# Minibinder design against a bacterial stress-response A/B barrel protein

A helical proline, with a valine close by on either side, marked the site on the target, a bacterial stress-response A/B barrel domain-containing protein. However plausible, all structures and binding effects here were computed, not measured.

Target sequence: MVKHIVLFKLKETLPQEEKLKVMNDFKAAIEALPAKIGFIRKIFVGLNINSAEAWDICLESEFDTLADVNAYAVHPDHVAAAGILKDAKEGRACVDYEF

Starting binder, 92 residues: GRLEEAKEELKRVFERLAKNGSYEELMKYQDAVIDFLEDIAEYGYDAETFADAFADHLVKKFPGISEEDKEELKRALEAYYEELQEEKRKKQ

The binder's second and third helices covered target Val74, Pro76 and Val79, and the second also reached the basic target residues Lys89 and Arg92. Each variant was made from the incumbent, the best binder up to that point.

1. When F50L and F54A were introduced, predicted binding was greatly weakened. Both phenylalanines, on binder helix 3, had rested against target Val74, and the variant could not be placed reliably. Shrinking both probably left that valine poorly covered.

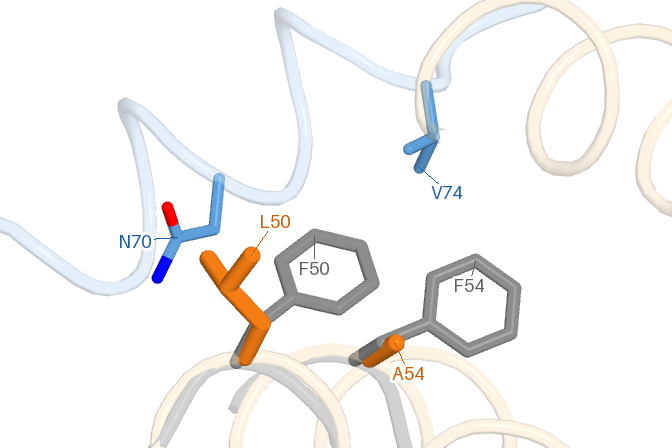
F50L and F54A on the earlier pose near target Asn70 and Val74, with old side chains gray, new ones orange and target residues blue. The close-ups each come from a single predicted structure, whose polar contacts are dashed; the text counts only contacts that most of the models share.

2. With K28L, V33P, F54T and H57I made, the binder was expected to bind far worse. Binder Lys28 had touched target Pro76, Val33 and Phe54 had met target Val74, and His57 target Ala71. No dependable complex emerged. Proline may have distorted helix 2, but its effect was not isolated.

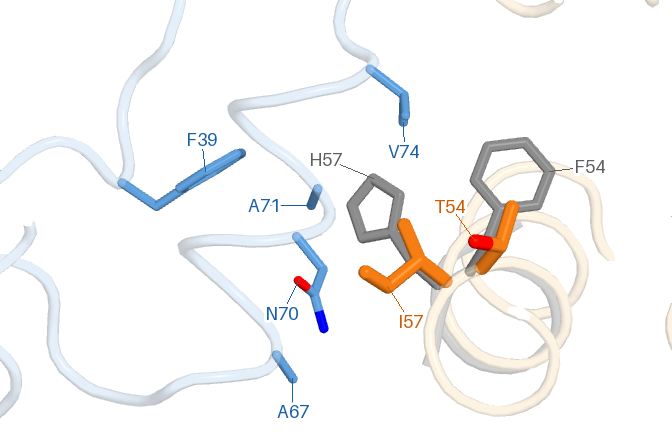
H57I and F54T on the earlier pose, near target Asn70, Ala71 and Val74.

3. The A32L and F54A variant was predicted to bind less strongly. It enlarged a helix 2 side chain facing target Pro76 and Val79 while taking a ring away from target Val74. Its placement was uncertain, so the contacts did not explain the loss.

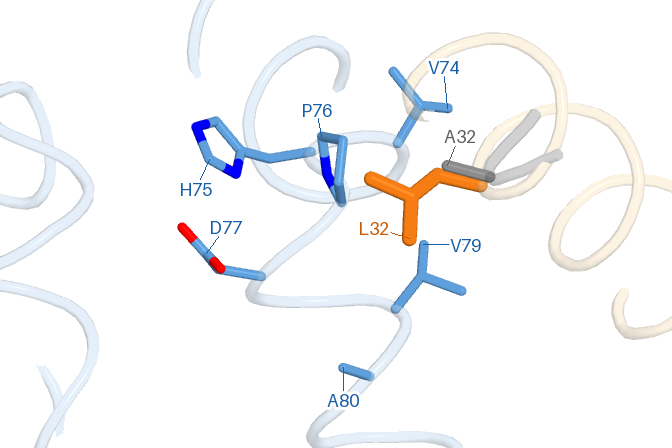
A32L on the earlier pose, near target Pro76, Val79 and Ala80.

4. The Y29M and D39Q variant was dropped, with far worse modelled binding. On binder helix 2, Tyr29 had lain against target Pro76 and Asp39 had formed a salt bridge with target Lys89. Losing the ring, the charge or both may explain why no clear binding mode remained.

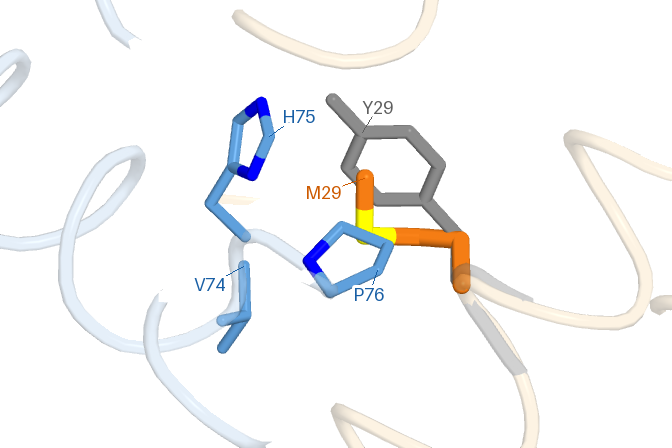
Y29M on the earlier pose, near target Val74, His75 and Pro76.

5. The computed verdict on Y29I with A53H was strongly detrimental. Binder Tyr29 had contacted target Pro76, and Ala53 target Asn70; their replacements could not be located with confidence. Isoleucine lacks a flat face to lay against proline, and histidine may have crowded the asparagine.

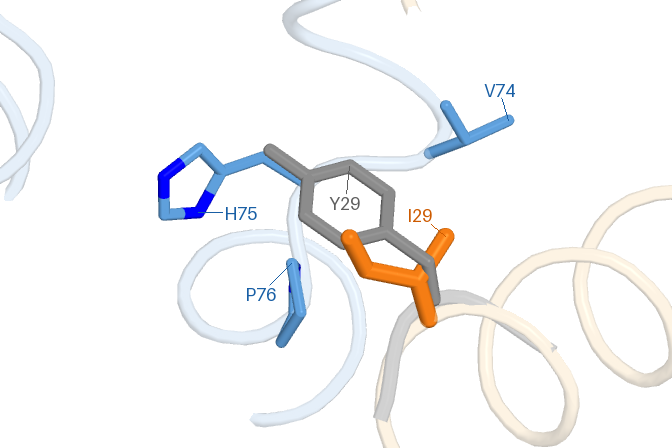
Y29I on the earlier pose, near target Val74, His75 and Pro76.

6. For A32T with I40V, predicted binding was lower. Binder Ala32 had sat against target Pro76 and Val79, while Ile40 only grazed target Arg92. The new arrangement was unresolved. Threonine, being polar and a poorer helix former, perhaps suited this nonpolar spot less well.

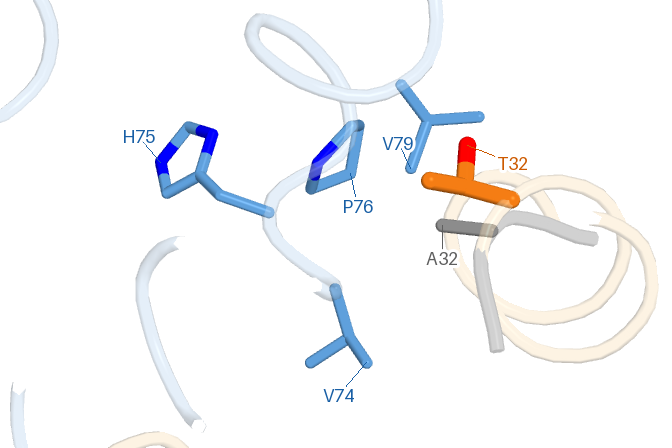
A32T on the earlier pose, near target Pro76 and Val79.

7. When F36Y, D46N, F54A and Y81V were introduced, predicted binding improved, and this variant replaced the starting design as incumbent. Binder Phe36 had contacted target Ala73 and Val74; Tyr36 kept the alanine and exchanged Val74 for target His78 and Val79. Its hydroxyl may have suited the more polar surroundings of the histidine. Binder Tyr43 gained target Lys89 and Gly91, position 54 lost its contact, and positions 46 and 81 made no lasting contact before or after. No single change could be credited.

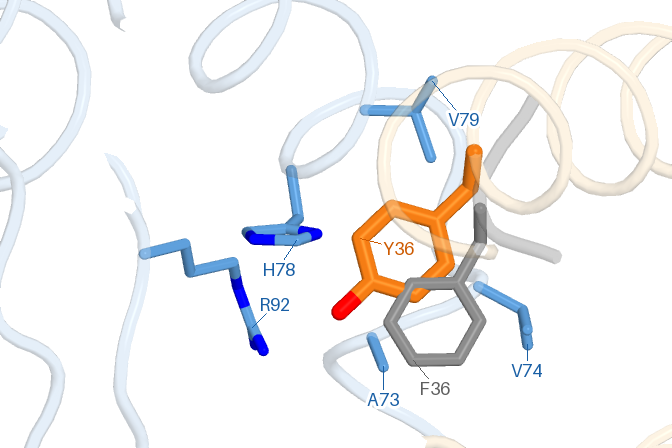
F36Y with target Ala73, Val74, His78 and Val79.

8. With V33F and Y36S made, much poorer binding was expected. Binder Val33 had touched target Val74, and Tyr36 had spanned target Ala73, His78 and Val79. The variant found no trustworthy fit. Serine was probably too short to fill the tyrosine's space, and phenylalanine possibly too bulky for the valine's.

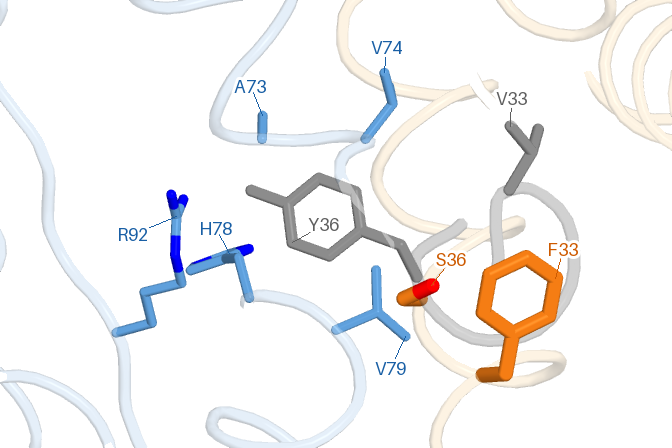
Y36S and V33F with target Ala73, Val74, His78 and Val79.

9. The Y29N and Y36W variant was predicted to bind far less strongly. It removed the ring beside target Pro76 and enlarged the one beside target His78 and Val79. Lost packing or crowding could have been responsible, but the complex was too uncertain to tell.

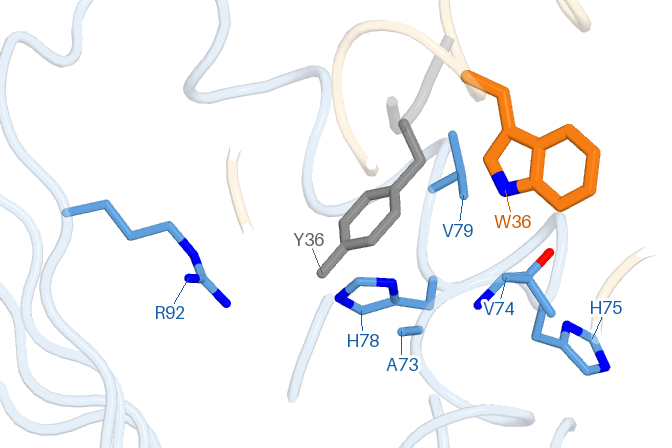
Y36W with target Ala73, His78 and Val79.

10. The Y43L and F50I variant was discarded, its modelled binding much worse and its orientation unsettled. Binder Tyr43 had lain along target Lys89, Gly91 and Arg92, and Phe50 against target Val74. Branched aliphatic groups may have been poor substitutes for broad rings, particularly over a glycine, where the backbone is accessible.

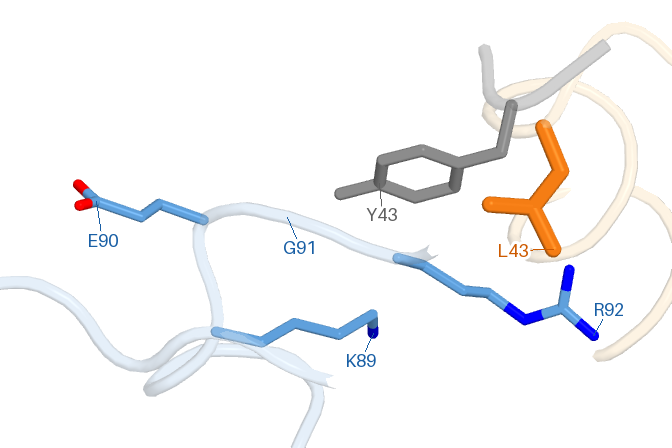
Y43L on the earlier pose, near target Lys89, Gly91 and Arg92.

11. The computed verdict on Y29V with Y43D was severely detrimental. The binder lost its rings at target Pro76 and along target Lys89, Gly91 and Arg92, and no new contacts could be trusted. Aspartate might have complemented those basic residues, but any attraction apparently failed to offset the lost packing.

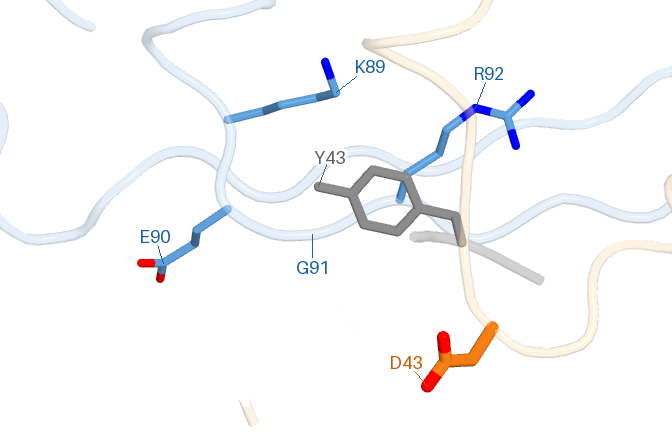
Y43D on the earlier pose, near target Lys89, Glu90 and Arg92.

12. For F50R with A53S, predicted binding was lower. Binder Phe50 had covered target Val74, whereas Arg50 brought a probably repulsive positive charge near target Arg92. Ser53 only brushed target Asn70, where alanine had packed. Binder Tyr36 shifted from target His78 and Val79 to Val74, which binder Val33 lost. New contacts from binder Asp35 to target Val79 and binder Glu38 to target Lys86 did not compensate.

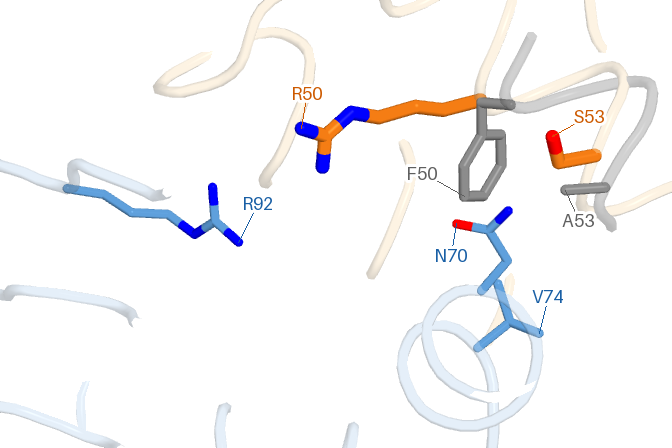
F50R and A53S with target Asn70, Val74 and Arg92.

13. When A32L and H57Y were introduced, predicted binding improved greatly, giving a new incumbent. Binder Leu32 met target Pro76 and Ala80, where alanine had met Pro76 and Val79. Binder position 57 moved from target Ala71 to Pro76, suggesting that the pair helped by enclosing the proline. Binder Tyr29 gained a hydrogen bond to the backbone of target Val74, and Asp35 a salt bridge with target Lys86. Binder Tyr36 traded target Ala73 for Ala82, and Val33 left target Val74. A32L had also appeared in the weaker variant 3, so its companions seemed to matter.

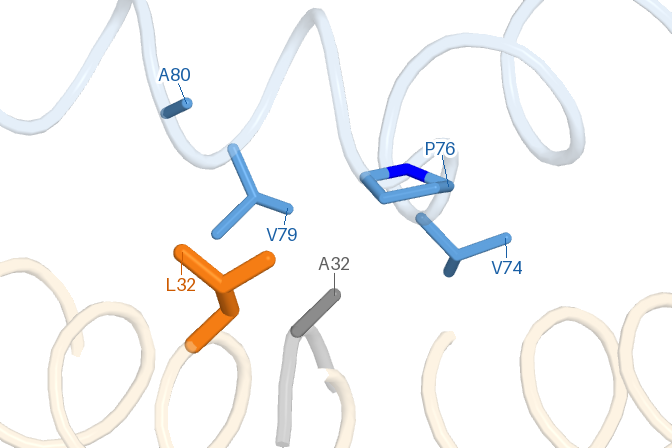
A32L with target Pro76, Val79 and Ala80.

14. With L32P, Y36F, D39N and A53G made, the binder was expected to bind far worse, and no credible complex formed. The changes removed the leucine at target Pro76, the hydroxyl near target His78, the charge paired with target Lys89 and the methyl against target Asn70 and Val74. Proline and glycine may also have destabilized both interface helices.

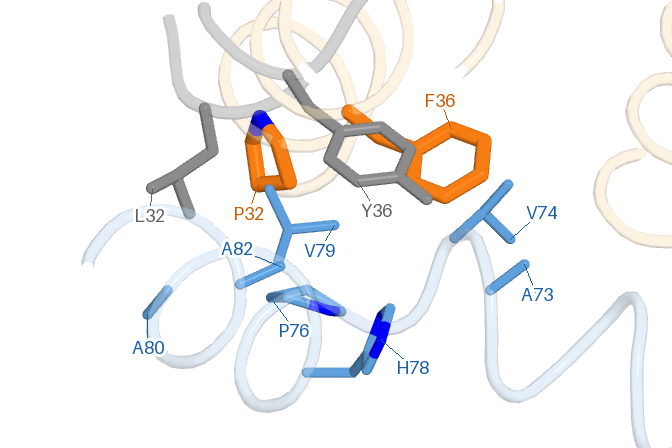
Y36F and L32P with target Pro76, His78, Val79 and Ala82.

15. The D35F, D39W, Y43Q and Y57F variant was predicted to bind much less strongly. The binder's aspartates had paired with target Lys86 and Lys89, Tyr43 had covered the target strand, and Tyr57 had met target Pro76. The new geometry was unreliable; losing both salt bridges was one plausible cause.

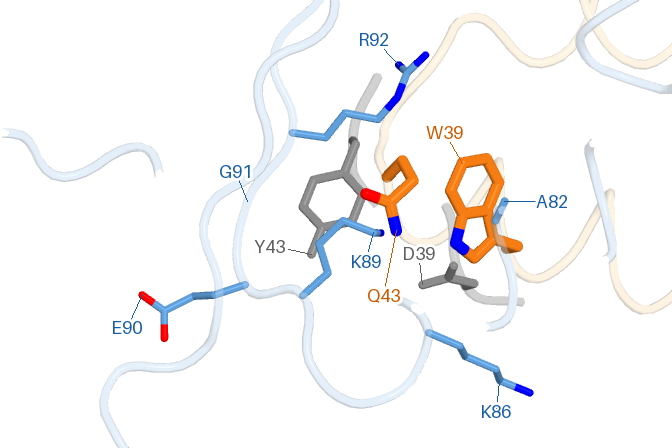
D39W and Y43Q with target Lys86, Lys89, Gly91 and Arg92.

16. The V33S and Y45Q variant brought essentially no predicted gain or loss, so the incumbent stayed. Binder position 33 only skimmed target Val79 either way, perhaps explaining why serine was tolerated. In the binder loop, Gln45 leaned on target Arg92, where tyrosine had grazed target Ala73. Binder Tyr43 gained a hydrogen bond to the backbone of target Lys89, while target Lys86 gained contact with binder Glu38 and lost its salt bridge to Asp35.

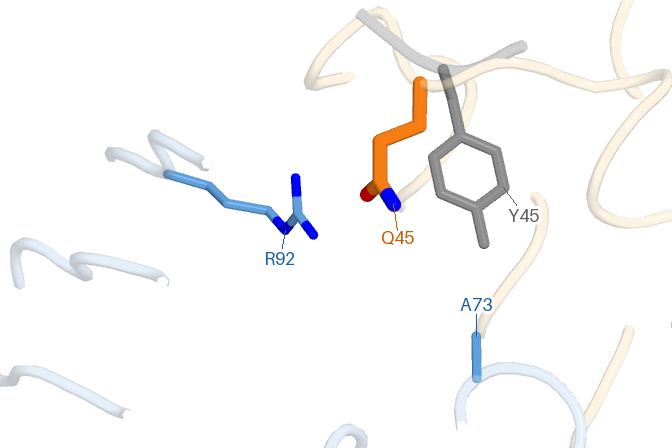
Y45Q with target Ala73 and Arg92.

17. The computed verdict on L32I with Y36R was strongly detrimental, with no convincing placement. Binder Leu32 had fitted against target Pro76 and Ala80, and Tyr36 against target His78, Val79 and Ala82. Arginine probably put charge into a largely nonpolar patch, and isoleucine's earlier branch may have fitted less well.

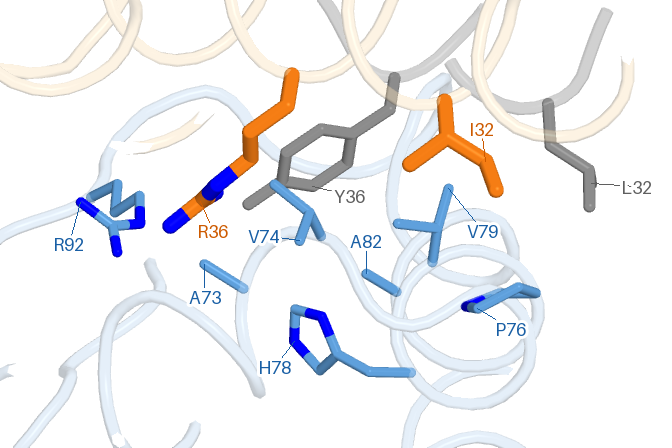
Y36R and L32I with target Pro76, His78, Val79 and Ala82.

18. For Y45Q with T49I, predicted binding was higher, and both changes were kept. Binder Gln45 again reached target Arg92, and Ile49 on helix 3 retained threonine's contact with target Asn70, offering more nonpolar surface. The shifts around the target lysines in variant 16 recurred; binder Tyr57 also gained target Val74, and Asp39 lost target Lys86. That comparison pointed toward T49I, although V33S could have masked a benefit of Y45Q.

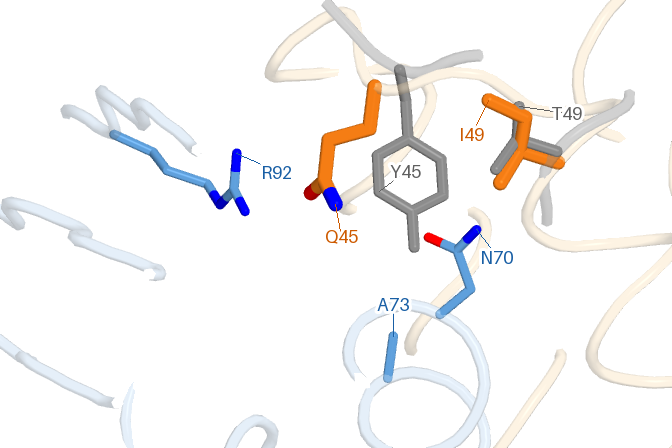
Y45Q and T49I with target Asn70, Ala73 and Arg92.

Variant 18 was the best overall, carrying A32L, F36Y, Y45Q, D46N, T49I, F54A, H57Y and Y81V. Its interface was modelled confidently, and its predicted binding was far better than the starting design's.

Final sequence: GRLEEAKEELKRVFERLAKNGSYEELMKYQDLVIDYLEDIAEYGQNAEIFADAAADYLVKKFPGISEEDKEELKRALEAYVEELQEEKRKKQ

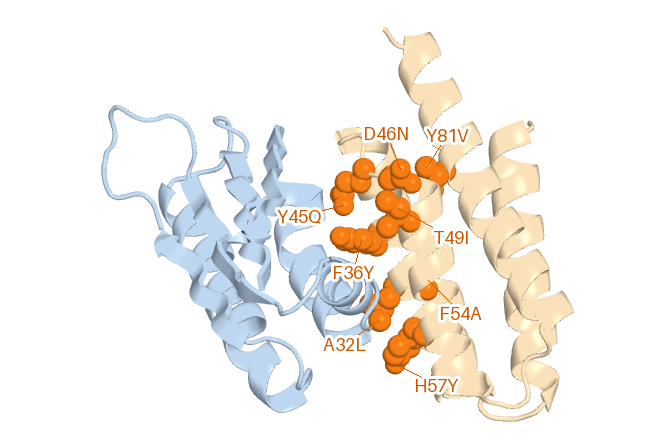
The final complex, with the target pale blue, the binder pale orange and side chains that differ from the start as orange spheres.

The predictions favored a nonpolar enclosure around target Val74 and Pro76, built from binder rings at 29, 50 and 57, leucine at 32 and small alanines at 53 and 54. They favored binder Tyr36 against target His78, Val79 and Ala82, and Ile49 beside target Asn70. At the basic edge, the preferred binder had acids at 35, 38 and 39 facing target Lys86 and Lys89, Tyr43 along target Lys89 to Arg92, and Gln45 against that arginine.

Because every variant combined changes, these individual preferences remained inferences. The predictions argued against proline in the interface helices, arginine at binder 36 or 50, neutralizing binder Asp39, and removing the binder's rings at 29, 36, 43 or 50.